Q: What surface does the binder cover on this target, a sensor histidine kinase from Streptococcus suis?

A: It lays two helices across a face of strands and neighboring loops. The structures are predictions, and every outcome is inferred from them rather than measured.

Q: The target is: MEKLLEKLFAFSQLQTDKMPFDSVQLDLAVFLQAYVREKSAELADEAILFQLDVDENLPVEIDPTQFRRILDNLVDNARKYADVSPLKLAIAGSVQEQEIIWTFTDNGKGTATDKLNLIFEEFYREDDTRQQVEGHGLGLAIVKNIIERLGGSVSVEAIPGLQFIFRLPRKDMK

The starting binder is: ESIKERFERRKSKLEDDFLEIKAGYQEEQQEIKENGGGEDTEELLDELWEDYLDDFLEFRSEMRELKQEYREDLSQ

The two are predicted to dock like this:
Amino acid sequence: MEKLLEKLFAFSQLQTDKMPFDSVQLDLAVFLQAYVREKSAELADEAILFQLDVDENLPVEIDPTQFRRILDNLVDNARKYADVSPLKLAIAGSVQEQEIIWTFTDNGKGTATDKLNLIFEEFYREDDTRQQVEGHGLGLAIVKNIIERLGGSVSVEAIPGLQFIFRLPRKDMK
Amino acid sequence: ESIKERFERRKSKLEDDFLEIKAGYQEEQQEIKENGGGEDTEELLDELWEDYLDDFLEFRSEMRELKQEYREDLSQ
Repeated sequence: MEKLLEKLFAFSQLQTDKMPFDSVQLDLAVFLQAYVREKSAELADEAILFQLDVDENLPVEIDPTQFRRILDNLVDNARKYADVSPLKLAIAGSVQEQEIIWTFTDNGKGTATDKLNLIFEEFYREDDTRQQVEGHGLGLAIVKNIIERLGGSVSVEAIPGLQFIFRLPRKDMK
Repeated sequence: ESIKERFERRKSKLEDDFLEIKAGYQEEQQEIKENGGGEDTEELLDELWEDYLDDFLEFRSEMRELKQEYREDLSQ
């Protein structure tokens, strides 16, 4: 109960726009390269493999702290639910006209196709009989709220594992 | 056909071809899950994921080459 209330307050704060974003212009390719290097070192003792395939020069305007929370929530979600060893993660990114499209892929068991549009909902639970997954309804909702506040969007596909597809406005450097 | 029209046609072809490949992997994944229950299920799904990732990365490589050709054509 106490931890659920803490998650509700954090999520409520994000939704009410009470925490202003401090966005800066940066190259997402450089950001993702640094993130994967740091996260791979942090997780070196776990059976986790992290791949990166990003195009050069992915100009965006993002709050780096909030964007890192997207990535941390995706990694945590995969570690918690993939139920596979080794866990394999892949990030890809490219420019598509006026958008930056990037993906986050895991090799887990995935989610049933008819439930894919529910995984971003607050307090969603995949298995109403599984007590081991309590309190997981907010992580992906946080991801969706952050990306939308950054002017982007997210969708998901059940391919071998899950593939999250993110779109951000392209923001060329001045 | 203009340079831009040729690029868009080739881009759409690559995208459509990959969408068909992806649908095949999704179908095979579903079959493995429905018929699974043994120790081989995890190994089959791991192999399927590796094959999907290889094809996804190849698609990305082909798209990069196509975009480079387009940029070179425009600079002529």

Each round alters the incumbent, the best binder so far. Substituted residues are the binder's, and their contact partners are the target's.

Round one makes Glu8 to Gln, Phe56 to Asn and Arg60 to Leu. Glu8 lies near the like-charged Glu97, and Phe56 rests on Ala92. Arg60 forms salt bridges with Asp53 and Asp55, hydrogen bonds to the backbone of Asp53 and Gly93, and touches Ala92. What happens?

A: The variant ranks worse and cannot be placed reliably. Losing Arg60's charge or Phe56's ring could each be responsible.

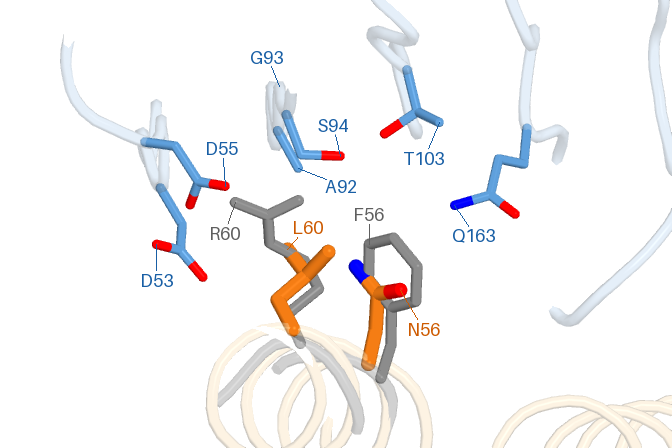
Arg60 to Leu and Phe56 to Asn, laid onto the earlier pose near target Asp53, Asp55 and Ala92, with old side chains gray, new ones orange and target residues blue. The close-ups each come from a single predicted structure, whose polar contacts are dashed; the text counts only contacts that most of the models share.

Q: What about Gln26 to Asn, in the first helix? Gln26 hydrogen bonds to the backbone of Ala158 and leans on Ile159.

A: Predicted affinity rises, making this the incumbent. The shorter amide keeps the hydrogen bond but leaves Ile159, so the contacts do not explain the gain.

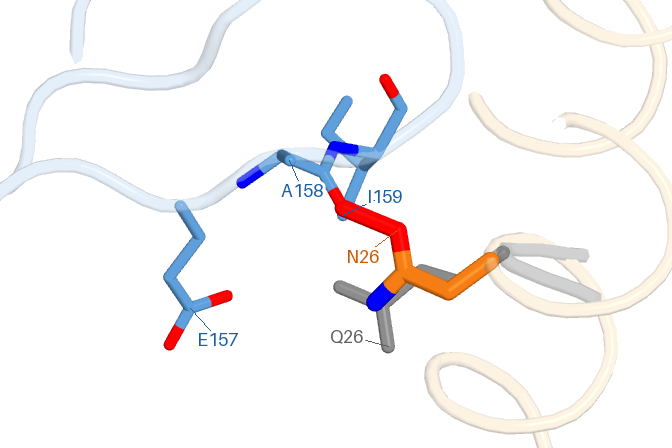
Gln26 to Asn beside target Glu157, Ala158 and Ile159.

Q: Next come Arg6 to Asp, Asn26 to Gln and Arg60 to His. Arg6 has no lasting partner, Asn26 bonds to Ala158, and Arg60 bridges Asp53 and Asp55.

A: This ranks far worse, with no dependable binding mode. Histidine, short and mostly neutral, is a plausible culprit, though it is not tested alone.

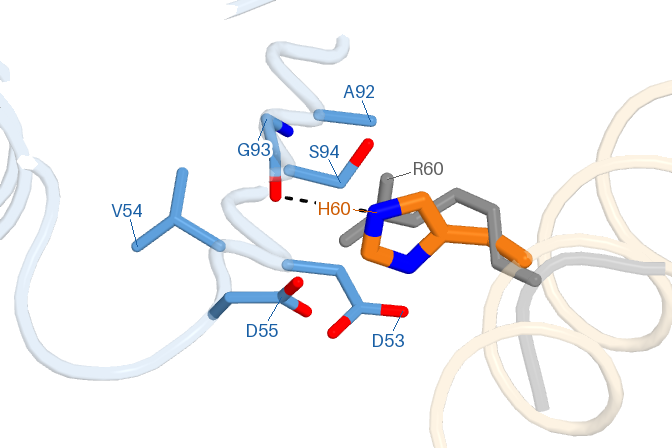
Arg60 to His near target Asp53, Asp55 and Gly93.

Q: And Arg60 to Lys alone, facing those same aspartates?

A: Predicted affinity falls sharply, and the placement is uncertain. Positive charge seems insufficient: arginine's broad guanidinium group can probably engage the acids and the backbone together, as lysine's amine cannot.

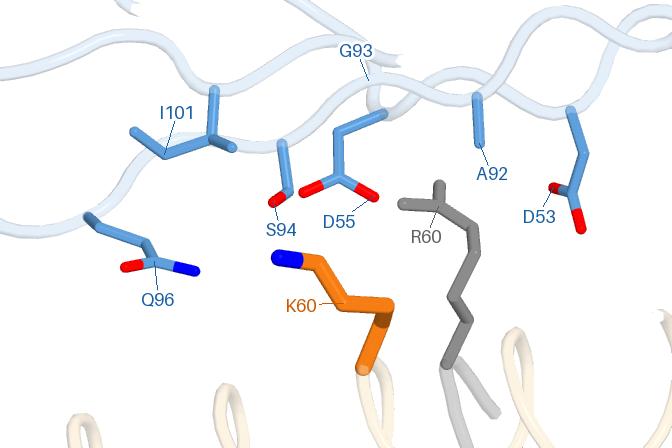
Arg60 to Lys near target Asp53, Asp55 and Gly93.

Q: How does Asp46 to Ser fare? Asp46, in the second helix, forms a salt bridge with Lys88.

A: It is predicted to be very harmful, leaving no trustworthy pose. In this incumbent, the salt bridge may be needed.

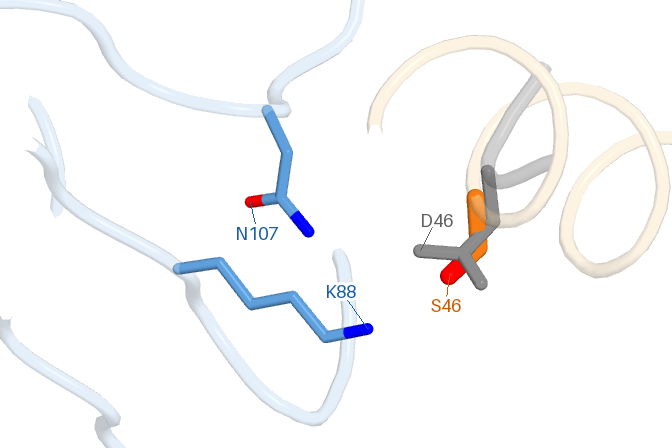
Asp46 to Ser near target Lys88 and Asn107.

Q: What of Thr41 to Ala, a second-helix position with no consistent target contact?

A: It is predicted to be harmless, but offers no gain and is not kept. Alanine also stays clear of the target.

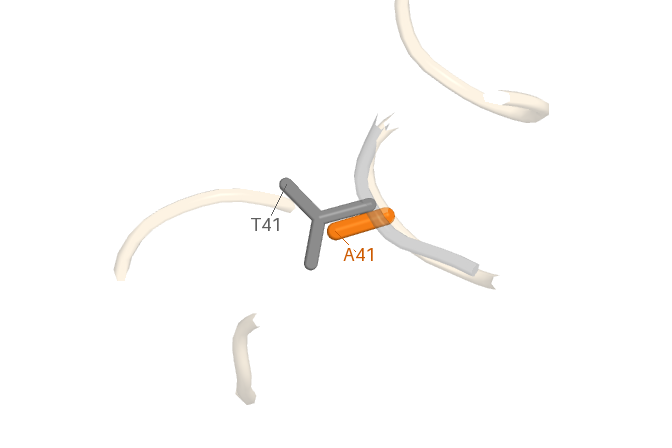
Thr41 to Ala, with no target residue close enough to draw.

Q: Leu48 sits against Pro160. What does Leu48 to Met do?

A: The ranking is about level, so the incumbent stays. Methionine still covers Pro160, suggesting either nonpolar side chain serves, although binder Asn26 loses its bond to Ala158.

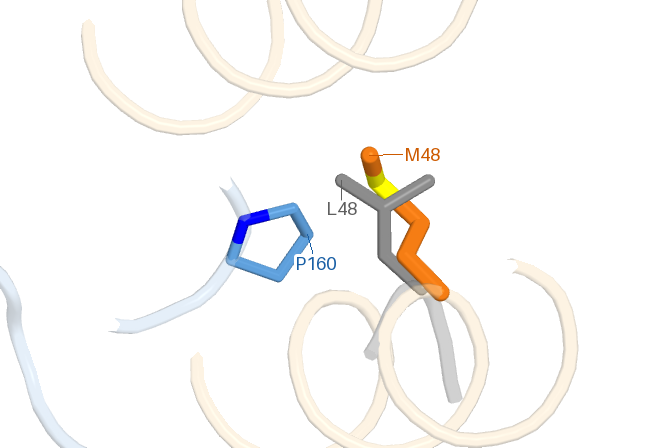
Leu48 to Met against target Pro160.

Q: And Glu50 to Asp? Glu50 lies along Lys88 and forms a salt bridge with it.

A: That ranks better and is carried forward. Asp50 keeps the salt bridge without the packing. Perhaps the shorter side chain gives up less freedom in making it.

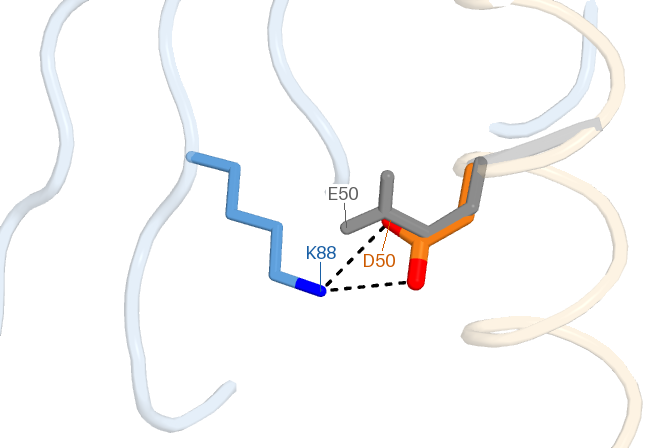
Glu50 to Asp beside target Lys88.

Q: Arg64, further along that helix, pairs with Asp53 and Asp55 and rests on the latter. What follows from Arg64 to His?

A: A steep fall in predicted affinity, and an unresolved pose. Histidine likely lacks the reach and charge this acidic patch favors.

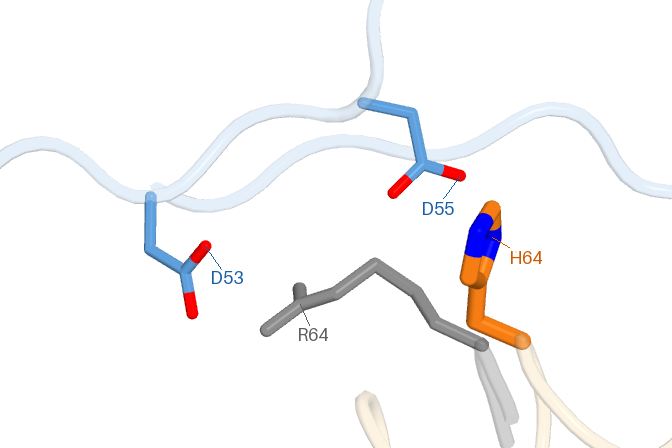
Arg64 to His near target Asp53 and Asp55.

Q: Now take Lys33 to Arg, Leu57 to Ile and Arg60 to Thr. Lys33 bonds to the backbone of Lys109, Leu57 touches Asp53, and Arg60 bridges the aspartates.

A: Together they rank far worse, with no reliable placement. Losing Arg60 could suffice, given the lysine result, but the other substitutions may contribute.

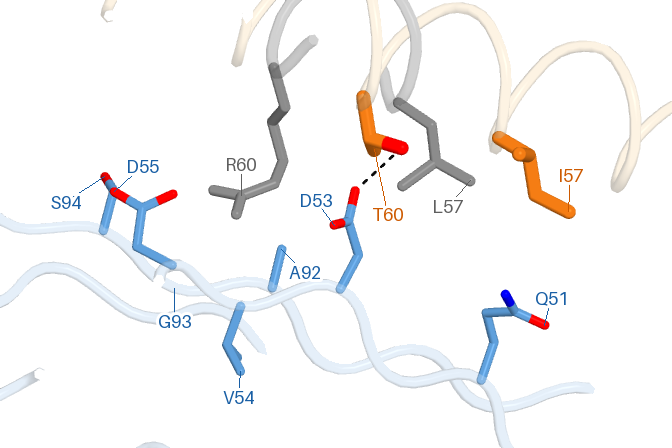
Arg60 to Thr and Leu57 to Ile near target Asp53, Asp55 and Ala92.

Q: What about Tyr25 to Asn, Leu48 to His and Tyr52 to Arg? All three contact Pro160, and Tyr52 also covers Ile159 and hydrogen bonds to Gln163.

A: The combination is predicted to be strongly harmful, and its pose is doubtful. Polar replacements probably spoil the nonpolar cover around the proline, though none can be singled out.

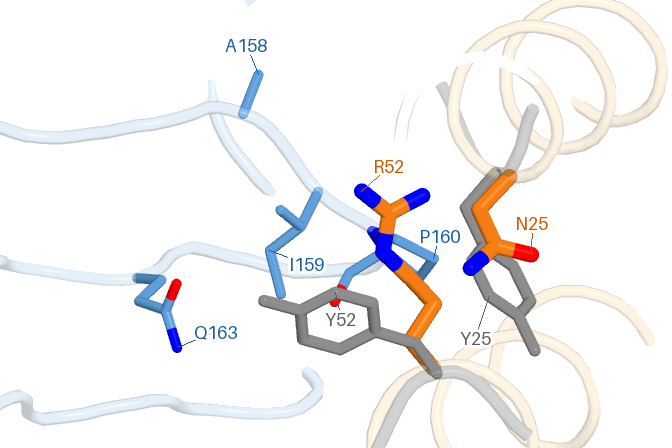
Tyr52 to Arg and Tyr25 to Asn, laid onto the earlier pose near target Ile159, Pro160 and Gln163.

Q: The next round joins Asn26 to Gln, Thr41 to Ala and Asp46 to Ser. Asn26 bonds to Ala158, Thr41 has no regular partner, and Asp46 pairs with Lys88.

A: Predicted affinity rises, and all three enter the incumbent. Gln26 keeps the Ala158 bond and regains Ile159, Ser46 hydrogen bonds to Asn107, and Ala41 stays off the target. Binder Trp49 gains contact with Ala90 and a hydrogen bond to Thr105, losing one to Pro160's backbone. Binder Glu42 now touches Asp83.

No single substitution earns the credit. Ser46 was damaging earlier, so context matters: perhaps Asp50, acquired since, now satisfies Lys88 well enough.

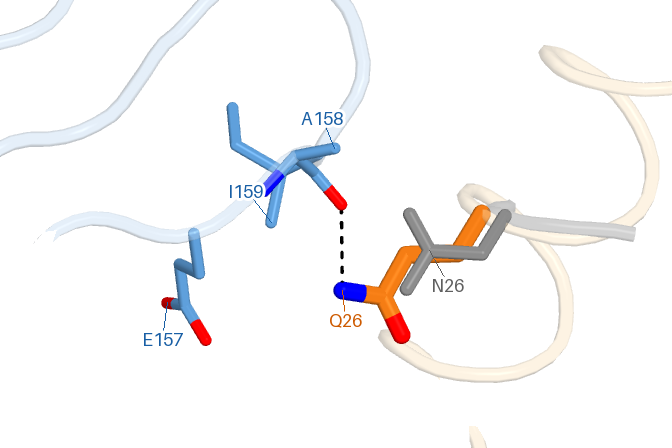
Asn26 to Gln beside target Glu157, Ala158 and Ile159.

Q: And Tyr52 to Val, where the tyrosine meets Ile159, Pro160 and Gln163?

A: It ranks far worse. The binder is modelled in a different pose, with Val52 against Leu8 and Phe9. Valine presumably cannot fill the ring's space, and it has no hydroxyl for Gln163.

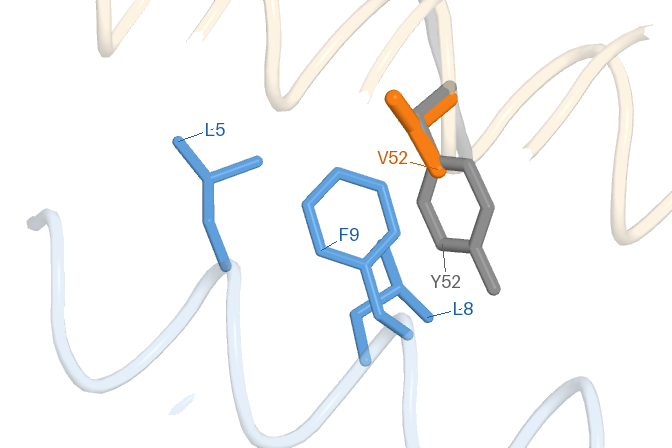
Tyr52 to Val near target Leu5, Leu8 and Phe9, with the old binder laid onto the new pose.

Q: Phe56 lies over Ala92. How does Phe56 to Ile do?

A: Predicted affinity falls a long way. Ile56 leaves Ala92 and only grazes Gln163. Reaching so small a target side chain may take a large, flat ring.

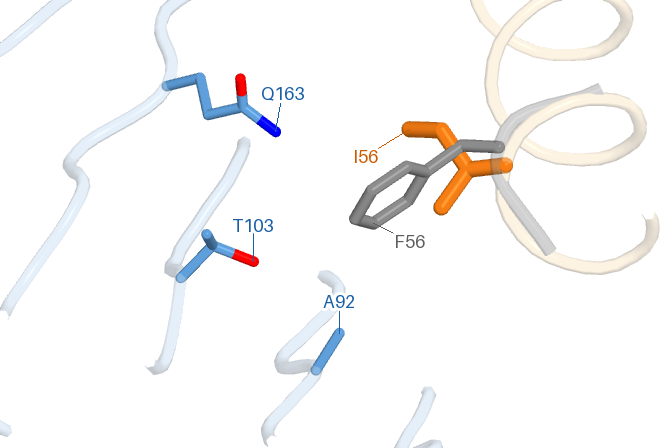
Phe56 to Ile near target Ala92, Thr103 and Gln163.

Q: What about Arg60 to Pro, at the contact with Asp53, Asp55 and Gly93?

A: It is predicted to be severely harmful, with no settled pose. Proline removes the guanidinium group and probably distorts the helix too.

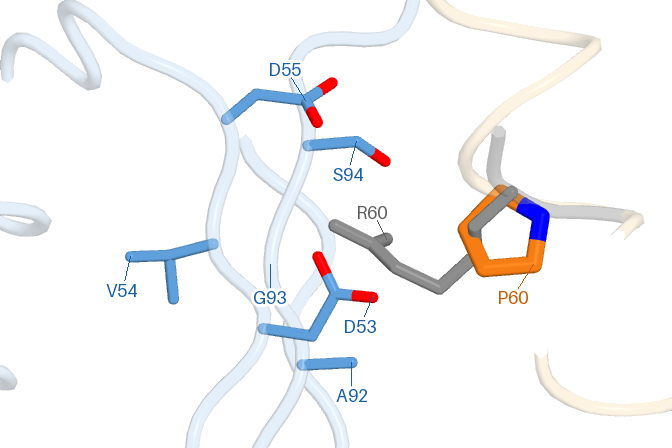
Arg60 to Pro, laid onto the earlier pose near target Asp53, Asp55 and Gly93.

Q: And Asp50 to Gln, replacing the salt-bridge partner of Lys88?

A: The variant ranks far worse and cannot be positioned with confidence. With serine at binder position 46, this likely leaves Lys88 without an acidic partner.

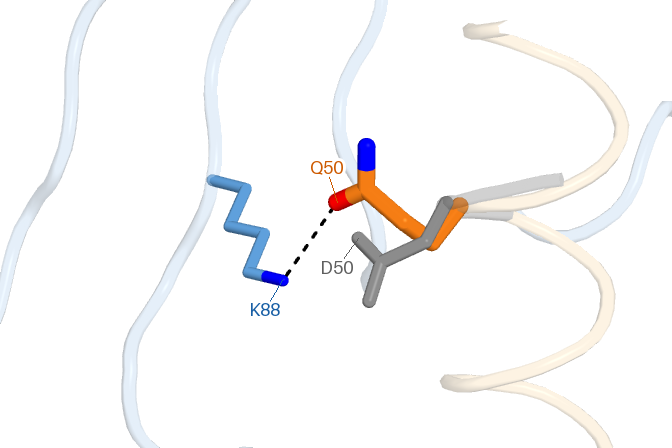
Asp50 to Gln near target Lys88.

Q: Gln29, in the first helix, touches Pro160 and bonds to the backbone of Ile159 and Gly161. What does Gln29 to Gly do?

A: It is predicted to be helpful and is kept. Gly29 merely brushes Pro160, but binder Lys33 gains a hydrogen bond to that proline's backbone, and binder Leu45 settles against Lys109 and Pro160. Binder Tyr25 and Tyr52 lose contact with the proline. Removing the side chain may let the target loop sit differently between the helices.

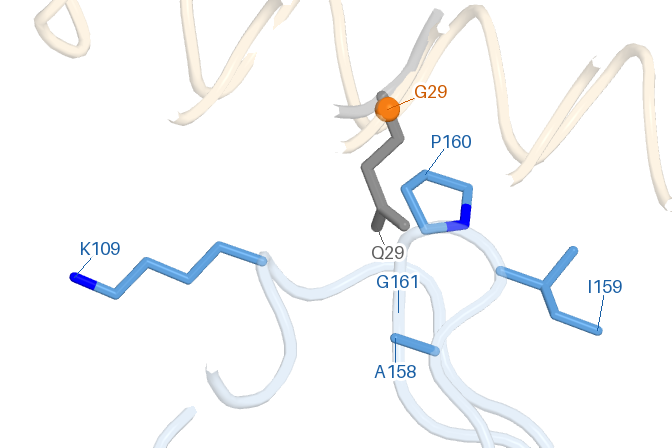
Gln29 to Gly near target Lys109, Ile159, Pro160 and Gly161.

Q: Which design is best overall?

A: That one, which carries Gln29 to Gly, Thr41 to Ala, Asp46 to Ser and Glu50 to Asp. It ranks far better than the start, with a confidently predicted interface.

Its sequence is: ESIKERFERRKSKLEDDFLEIKAGYQEEGQEIKENGGGEDAEELLSELWDDYLDDFLEFRSEMRELKQEYREDLSQ

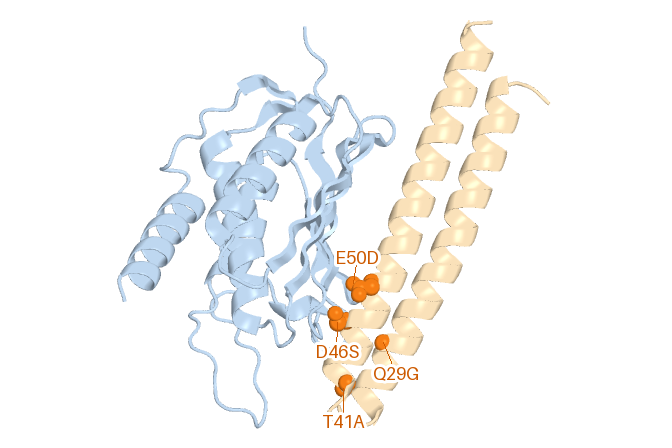
The final complex, with the target pale blue, the binder pale orange and side chains that differ from the start as orange spheres.

Q: What does this target want from a binder?

A: The predictions favor arginines at binder positions 60 and 64 against target Asp53 and Asp55, and an acid at 50, preferably aspartate, for target Lys88. They favor Phe56 over target Ala92, and Tyr52 against target Ile159 and Gln163. Binder Trp49 makes broad contact with the strands and loops, though it is never varied.

Around target Pro160, they favor leucine or methionine at binder position 48, glycine at 29, and an amide at 26 for the Ala158 backbone. Serine at 46 works only in the later combination. They argue against replacing either arginine, even Arg60 with lysine, trading those aromatic rings for smaller branched side chains, or leaving target Lys88 without an acid.